The target is a bacterial ABM domain-containing protein. The site combines helices, strands and a connecting loop, with both hydrophobic and charged side chains. The binder is an antibody Fv, numbered sequentially along each chain. All structures and changes in binding here come from computation, not measurement.

Target sequence: MILRGTTADFRGVELAFFRLKNDVSEAQLLAFSERVDNMFLANQEGLLARFLLRGNAGHYADVTFATTQTRAEEICQLWLSHVAAKAYLTLLDECSVDMSFWTRIG

Starting binder: VH: QVQLVQSGAEVKKPGSSVKVSCKASGYTFTHHIISWVRQAPGQGLEWIGGINMDSGETNYNAKFQGRVTITVDKSTTTAYMELSSLRSEDTAVYFCARATFIPAGYIIDVWGQGTTVTVSS VL: DIQMTQSPSSLSASVGDRVTITCKASQSVDLLLAWYQQKPGKAPKFLIYAADILASGVPDRFSGSGSGTDFTLTISSLQPEDFATYFCQQYYSYPWTFGQGTKLEIK

The two are predicted to dock like this:
Amino acid sequence: MILRGTTADFRGVELAFFRLKNDVSEAQLLAFSERVDNMFLANQEGLLARFLLRGNAGHYADVTFATTQTRAEEICQLWLSHVAAKAYLTLLDECSVDMSFWTRIG
Amino acid sequence: QVQLVQSGAEVKKPGSSVKVSCKASGYTFTHHIISWVRQAPGQGLEWIGGINMDSGETNYNAKFQGRVTITVDKSTTTAYMELSSLRSEDTAVYFCARATFIPAGYIIDVWGQGTTVTVSS
Amino acid sequence: DIQMTQSPSSLSASVGDRVTITCKASQSVDLLLAWYQQKPGKAPKFLIYAADILASGVPDRFSGSGSGTDFTLTISSLQPEDFATYFCQQYYSYPWTFGQGTKLEIK
Repeated sequence: MILRGTTADFRGVELAFFRLKNDVSEAQLLAFSERVDNMFLANQEGLLARFLLRGNAGHYADVTFATTQTRAEEICQLWLSHVAAKAYLTLLDECSVDMSFWTRIG
Repeated sequence: QVQLVQSGAEVKKPGSSVKVSCKASGYTFTHHIISWVRQAPGQGLEWIGGINMDSGETNYNAKFQGRVTITVDKSTTTAYMELSSLRSEDTAVYFCARATFIPAGYIIDVWGQGTTVTVSS
Repeated sequence: DIQMTQSPSSLSASVGDRVTITCKASQSVDLLLAWYQQKPGKAPKFLIYAADILASGVPDRFSGSGSGTDFTLTISSLQPEDFATYFCQQYYSYPWTFGQGTKLEIK
């Protein structure tokens, strides 16, 4: 989990919805997500908060809050540059992935 | 369970136009690109262009610029590719393909069955 | 435009063989490289993205590697259903471009 004291100042959000590949457990997702936090996302300026969420019927959401929408997009562009972040992607059913970027208006 | 179903085979004369449809089903997301890729007999794959289903933005391969128009009808989830001024070298199988965004780009993950277009005099 | 060049153009192999196919980009495409399998009369099938991440349902005998300009697809123990044409594709920039293909034939 990333949670910074300036989280209330967020102006950008990334929403990522997905299912896991067959034979991938939620415990594996959590372990890989922790490595993404510690080894990749902790080093990203302008990332203010991140939450990994469980929904119904094997759905998950990975939600990030950034200083701006552009900054969230830039962090996403760097995802493949780090082994921990790339390894996280191997757990996801790629055909189920739905990603979008938003600007806060309220 | 995502499916792309294309319109049937076409036989066309040189100088005419062809319009191929691609109906998408089995998904509820709008954050995708529908691309068109062709394959001439015994040849490789050639990207023609695509349309972002969310923004309506199009991108075309410069080789086809001026001859191709890609459009979408969001109410029927159907994409269209129209190629004009046809020549014999346009004889190919035309595929529509869905591309989904996953860090750090759009990847083609689903292909339609293909539509054979034959251009002959 | 980024040109993608595959080698070999064709290759004969036996069931159980290890097969390697290469793909070279005319300029860096970073890790934004995908692989597809195509059987005669069929649409391509998505195999690999980001150079080495397997698509769902793809057997683990398939693997990818590489970055920048040089990429490989490896089949560790060839099965009868693997005889097909294989294409690499860069999705780093428009226009998206494919390698010319590698036809894998049974010996």

## Round 1: light 52

Q: Light D52 forms a salt bridge with target K86. If we introduce D52R, should we expect the binder to improve?

A: No, expect a steep decline, so the starting design remains the incumbent. The variant cannot be placed reliably on the target. Arginine probably turns attraction to the lysine into repulsion.

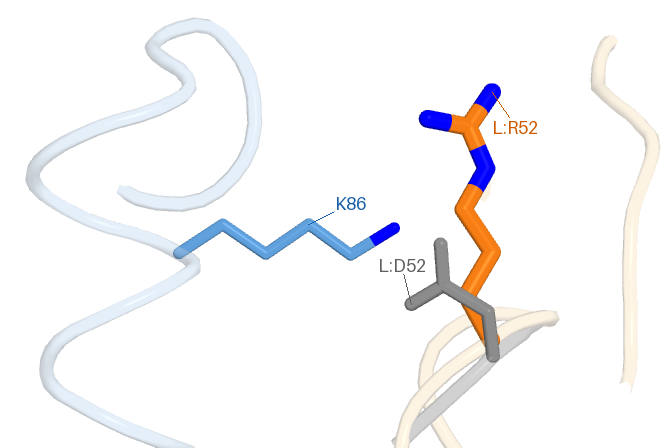
Light D52R is overlaid on the earlier pose beside target K86, with the old side chain gray, the new one orange and the target blue. These views use one predicted model apiece and draw its polar contacts as dashes; the text follows the consensus of the predictions, so the two can differ.

## Round 2: heavy 103 and 109, light 52

Q: Heavy P103 sits against target C76, W79, L89 and M99, heavy D109 touches target C95, and light D52 pairs with target K86. Were the binder to carry P103F, D109I and D52Y, how would it fare?

A: Likely worse than the incumbent. Phenylalanine keeps proline's partners, isoleucine moves to target E94, and tyrosine merely rests on the lysine. Losing the salt bridge, along with hydrogen bonds from heavy H31, R98 and T100, may explain the decline.

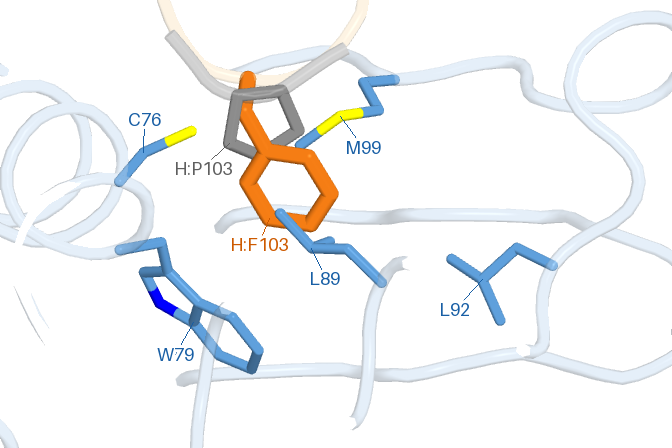
Heavy P103F is shown with target C76, W79, L89 and M99.

## Round 3: heavy 30, 100 and 101

Q: Heavy T30 has no steady contact, heavy T100 hydrogen-bonds to the target V97 backbone, and heavy F101 touches target C76, M99 and F101. Would swapping in T30I, T100V and F101L improve our binder?

A: Yes, an improvement is predicted, and this becomes the incumbent. Isoleucine makes no steady contact, valine grazes target E94 and V97, and leucine keeps only target M99. Heavy A104 gains target L80, but the mostly thinner contacts do not explain the gain.

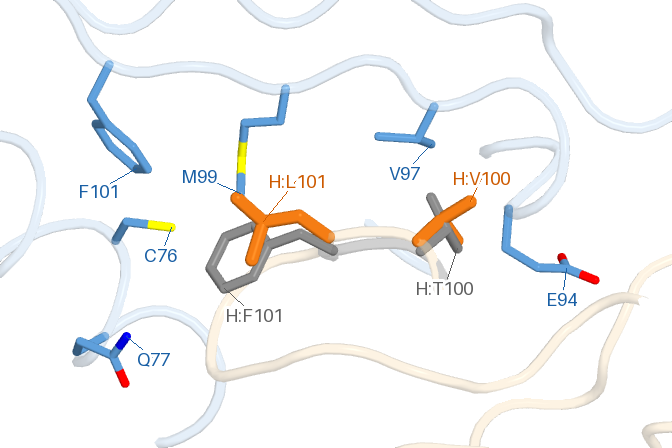
Heavy F101L and T100V appear with target C76, E94, V97, M99 and F101.

## Round 4: heavy 109

Q: Heavy D109, in CDR-H3, rests against target C95. Say we engineer in D109P: gain, loss or no real change?

A: A predicted gain, and it is carried forward. Proline touches target E94 as well as C95, and removing a negative charge near that glutamate plausibly helps. Heavy I30 now meets target F17 and W102 and makes a backbone hydrogen bond to target D98, while heavy H31 loses side-chain contacts.

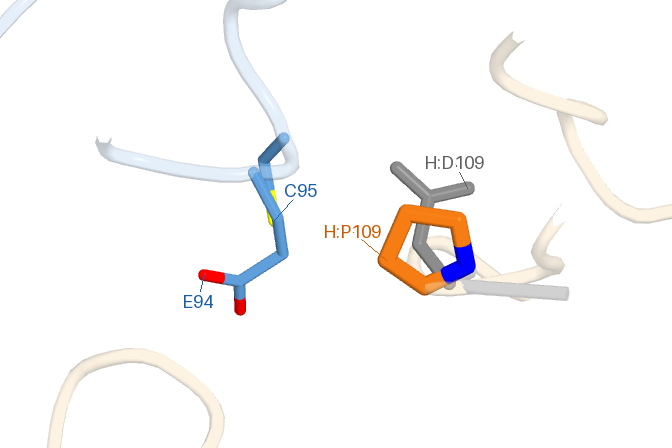
Heavy D109P is shown with target E94 and C95.

## Round 5: heavy 104, light 31 and 52

Q: Heavy A104 touches target Q77, light L31 touches target L80, and light D52 pairs with target K86. Might a variant with A104M, L31F and D52L bind more poorly?

A: Yes, much poorer binding is expected. Methionine reaches target Q77 and L80, but the new light residues only skim the surface, and light A50 and I53 let go of target K86. Losing this hold on the lysine is a likely cause.

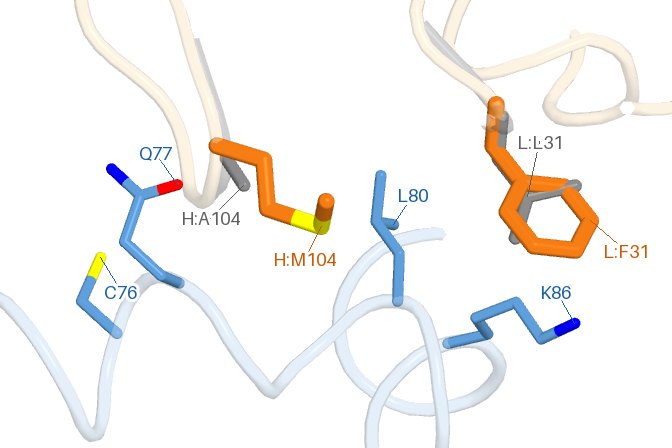
Heavy A104M and light L31F appear with target Q77, L80 and K86.

## Round 6: heavy 100 and 103, light 54

Q: Heavy V100 touches target V97, heavy P103 sits in the hydrophobic patch around target W79, and the light L54 backbone bonds to target K21. Could you tell me whether V100I, P103T and L54W weaken the binder?

A: Yes, it is predicted to be weaker. Isoleucine adds target C95, threonine loses target M99, and tryptophan keeps the backbone bond. Heavy R98 and H31 lose hydrogen bonds, which may matter, as may placing a hydroxyl in a greasy patch.

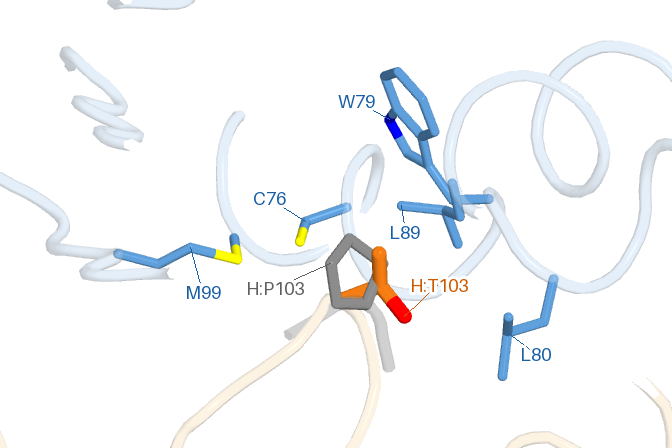
Heavy P103T is shown with target C76, W79, L89 and M99.

## Round 7: heavy 98, 102 and 104

Q: Heavy R98 hydrogen-bonds to the target backbone at C95 and V97, heavy I102 grazes target V97 and M99, and heavy A104 touches target Q77. If we introduce R98W, I102L and A104V, should we expect improvement?

A: No, expect a large decline. Leucine settles on target V97 and valine on target L80, but tryptophan finds no steady partner. It probably cannot replace arginine's flexible reach toward backbone carbonyls.

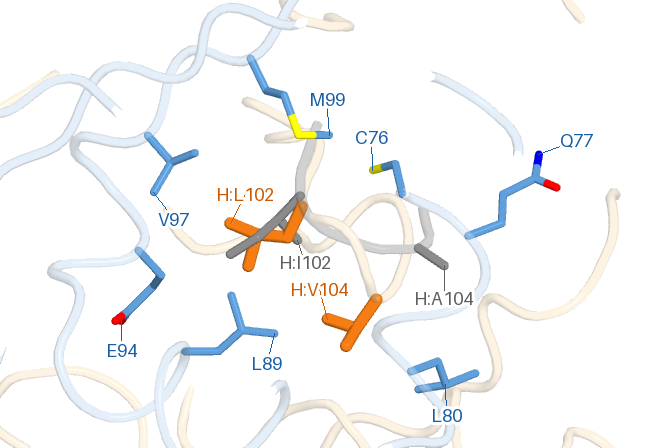
Heavy A104V and I102L appear with target Q77, L80, V97 and M99.

## Round 8: light 50

Q: Light A50 touches target L80, and its backbone bonds to target K86. Were the binder to carry A50Y, how would it fare?

A: Likely on par with the incumbent, which stays. Tyrosine keeps both contacts and adds target L89, but light L31 loses target L80 and heavy P103 loses target M99. The changes seem to cancel.

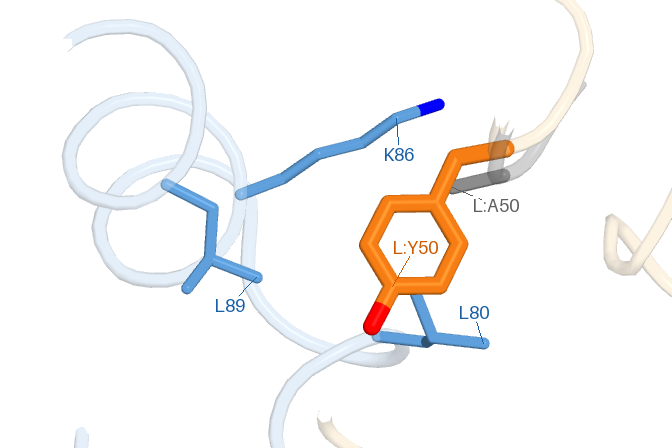
Light A50Y is shown with target L80, K86 and L89.

## Round 9: heavy 103

Q: Heavy P103, in CDR-H3, lies against target C76, W79, L89 and M99. Would swapping the incumbent for the P103M variant help?

A: No, a setback is predicted. Methionine touches the same residues, so the contacts do not explain it. Proline's compact ring may hold the loop in a shape that a flexible side chain cannot.

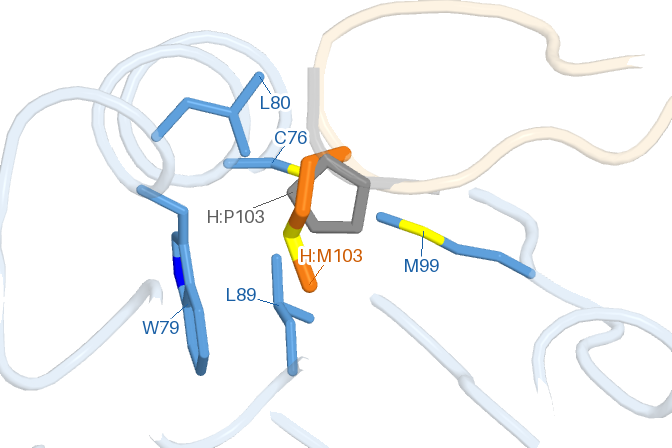
Heavy P103M is shown with target C76, W79, L89 and M99.

## Round 10: heavy 102

Q: Heavy I102 only brushes target V97 and M99. Might the I102M variant bind more poorly?

A: No, predicted binding is similar, and the incumbent stays. Methionine sits more firmly on target V97, but heavy L101 loses target F101 and heavy P103 loses target M99, which may offset that.

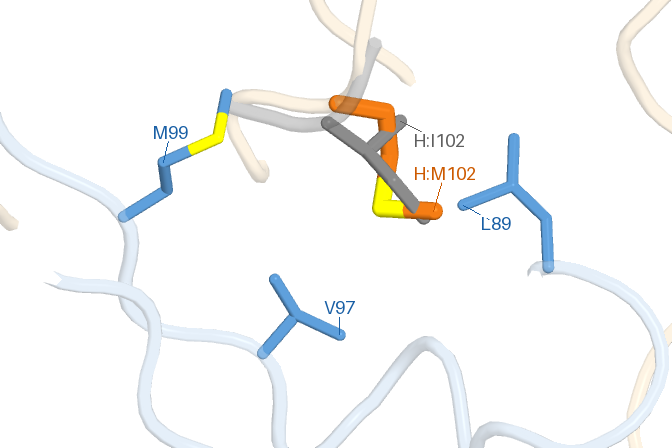
Heavy I102M is shown with target L89, V97 and M99.

## Round 11: light 32

Q: Light L32, in CDR-L1, just reaches target L80. Say we engineer in L32F: gain, loss or no real change?

A: A predicted loss. The ring makes fuller contact with target L80, but light I53 loses target L89 and heavy A104 shifts from target Q77 to L80. The added bulk may displace its neighbours.

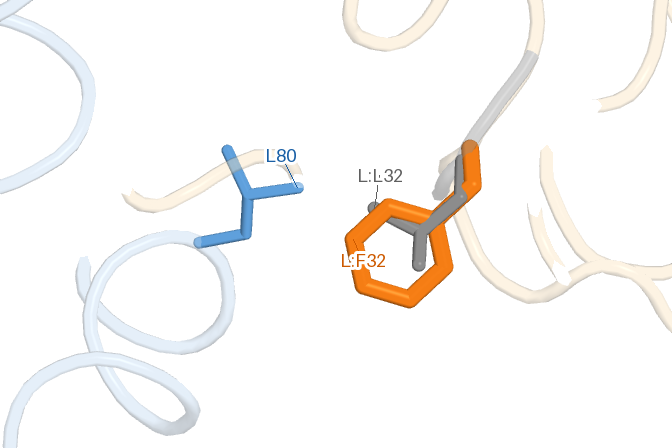
Light L32F is shown with target L80.

## Round 12: heavy 98, light 49 and 55

Q: Heavy R98 bonds to the target backbone at C95 and V97, light Y49 touches target E94, and light A55 grazes target K21 and E94. Could you tell me whether R98E, Y49F and A55E weaken the binder?

A: Yes, it is predicted to be far weaker, and no trustworthy pose emerges. Glutamate cannot donate arginine's hydrogen bonds, and new negative charges near target E94 are probably repelled.

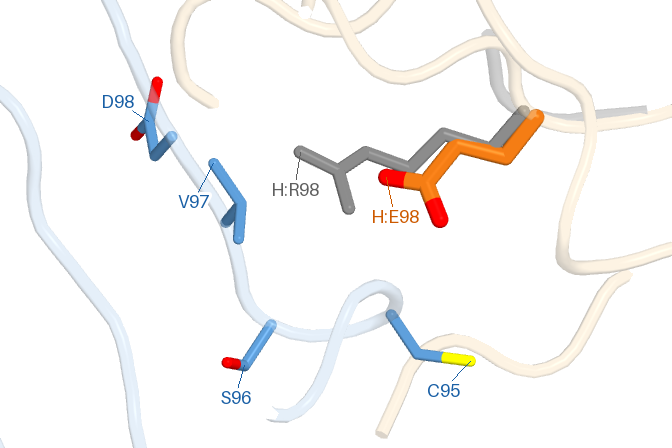
Heavy R98E is overlaid on the earlier pose with target C95, S96, V97 and D98.

## Round 13: heavy 102 and 104, light 31

Q: Heavy I102 brushes target V97 and M99, heavy A104 touches target Q77, and light L31 touches target L80. If we introduce I102M, A104G and L31E, should we expect improvement?

A: Yes, improvement is expected, and this becomes the incumbent. Methionine rests on target V97, glycine skims target Q77 and L80, and glutamate keeps target L80. Since I102M alone changes little, the gain presumably involves the other substitutions. Glycine may ease the loop's turn, though the contacts give no clear reason.

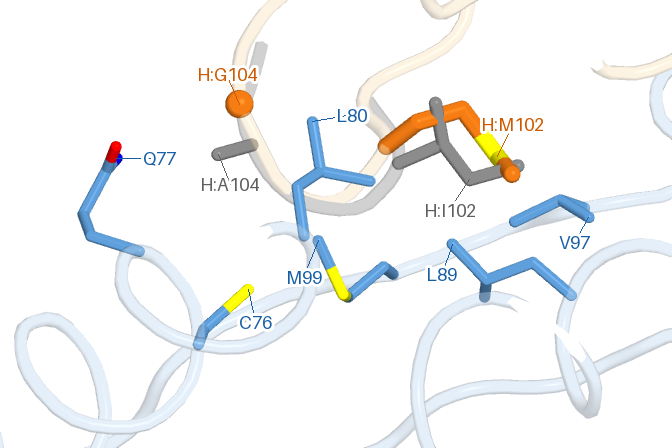
Heavy I102M and A104G appear with target Q77, L80, V97 and M99.

## Round 14: light 55

Q: Light A55, in CDR-L2, lightly touches target K21 and E94. Were the binder to carry A55I, how would it fare?

A: Likely worse than the incumbent. Isoleucine presses on target E94, while heavy I107, heavy P109 and light F46 all lose that residue. The larger side chain appears to crowd them out.

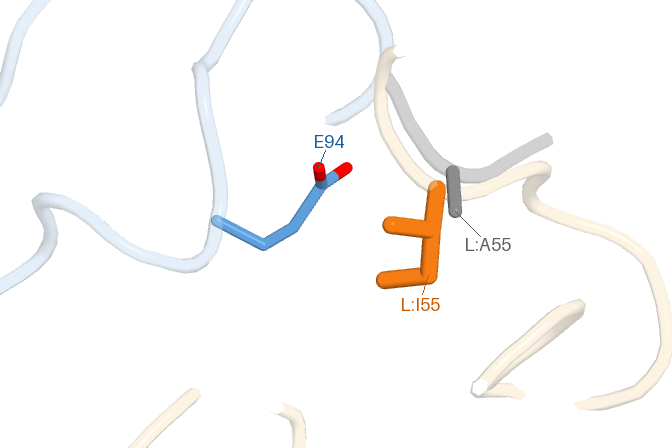
Light A55I is shown with target E94.

## Round 15: heavy 98 and 110, light 49

Q: Heavy R98 bonds to the target backbone at C95 and V97, heavy V110 touches target C95, and light Y49 touches target E94. Would swapping in R98Y, V110W and Y49I improve our binder?

A: No, a major setback is predicted. Tryptophan keeps target C95, but the new tyrosine has no steady contact and isoleucine hardly reaches target E94. The missing arginine bonds are again a suspect, though their effect is not isolated.

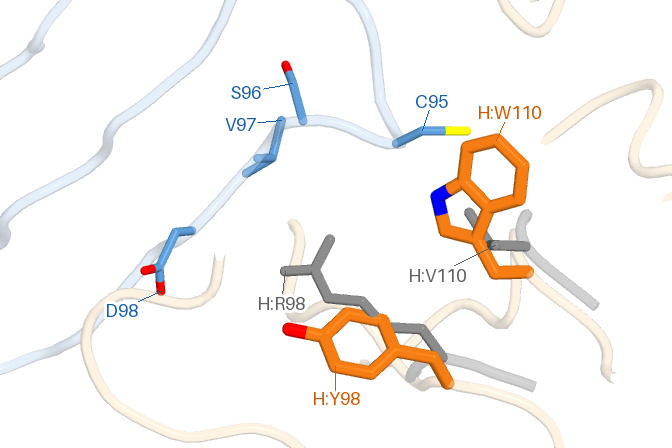
Heavy R98Y and V110W appear with target C95, S96, V97 and D98.

## Round 16: light 54

Q: Light L54 hydrogen-bonds through its backbone to target K21. Might the L54H variant bind more poorly?

A: No, similar binding is expected, and the incumbent stays. Histidine keeps the bond, probably because a backbone contact depends little on the side chain.

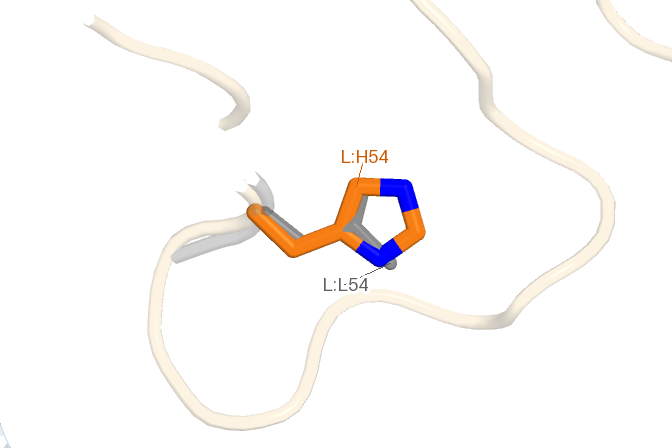
Light L54H is shown with no target residue near enough to draw.

## Round 17: heavy 100 and 110, light 53

Q: Heavy V100 touches target V97, heavy V110 touches target C95, and light I53 lies against target K86, L89 and T90. Say we engineer in V100Y, V110W and I53D: gain, loss or no real change?

A: A large predicted loss, with no dependable placement on the target. The aromatic rings may be too bulky, and aspartate would put a charge against target L89.

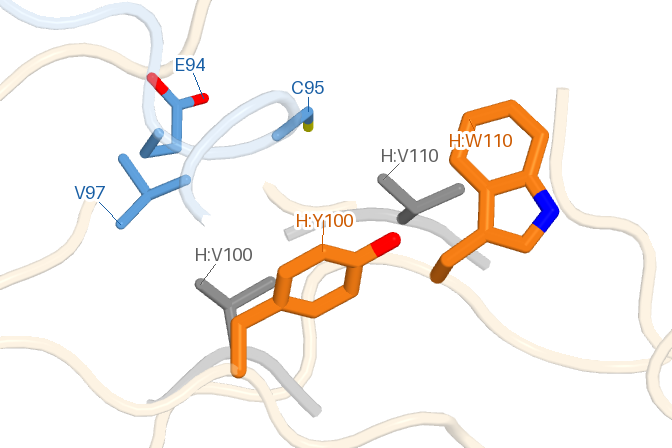
Heavy V100Y and V110W appear with target E94, C95 and V97.

## The final design

The best design is the round 13 incumbent, predicted to bind far better than the start. It carries heavy T30I, T100V, F101L, I102M, A104G and D109P, plus light L31E.

Final sequence: VH: QVQLVQSGAEVKKPGSSVKVSCKASGYTFIHHIISWVRQAPGQGLEWIGGINMDSGETNYNAKFQGRVTITVDKSTTTAYMELSSLRSEDTAVYFCARAVLMPGGYIIPVWGQGTTVTVSS VL: DIQMTQSPSSLSASVGDRVTITCKASQSVDELLAWYQQKPGKAPKFLIYAADILASGVPDRFSGSGSGTDFTLTISSLQPEDFATYFCQQYYSYPWTFGQGTKLEIK

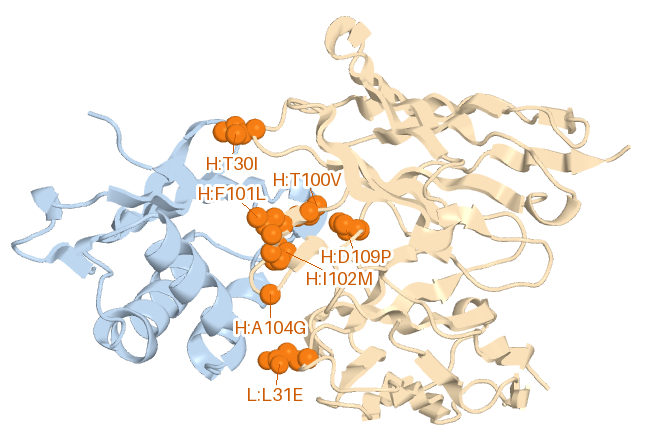
The final complex shows the target in pale blue and the binder in pale orange, with substituted side chains as orange spheres.

The predictions favor keeping two polar anchors: heavy R98, donating hydrogen bonds to the target backbone at C95 and V97, and light D52, pairing with target K86. Every variant replacing either fares worse, although only light D52 is tested alone.

Hydrophobic contact is best supplied by proline at heavy 103, against target C76, W79 and L89, supported by light I53 and non-aromatic hydrophobic residues at heavy 100 to 102. Around target E94, the favored arrangement has proline at heavy 109, alanine at light 55, and light F46 and Y49 retained. Heavy I30, heavy G104 and light E31 belong to favorable combinations, while light 50 and 54 each tolerate the substitution tried.

The predictions argue against positive charge facing target K86, negative charge near target E94, and extra bulk at light 32, light 55 or heavy 103. A larger side chain that gains a contact here often costs its neighbours theirs.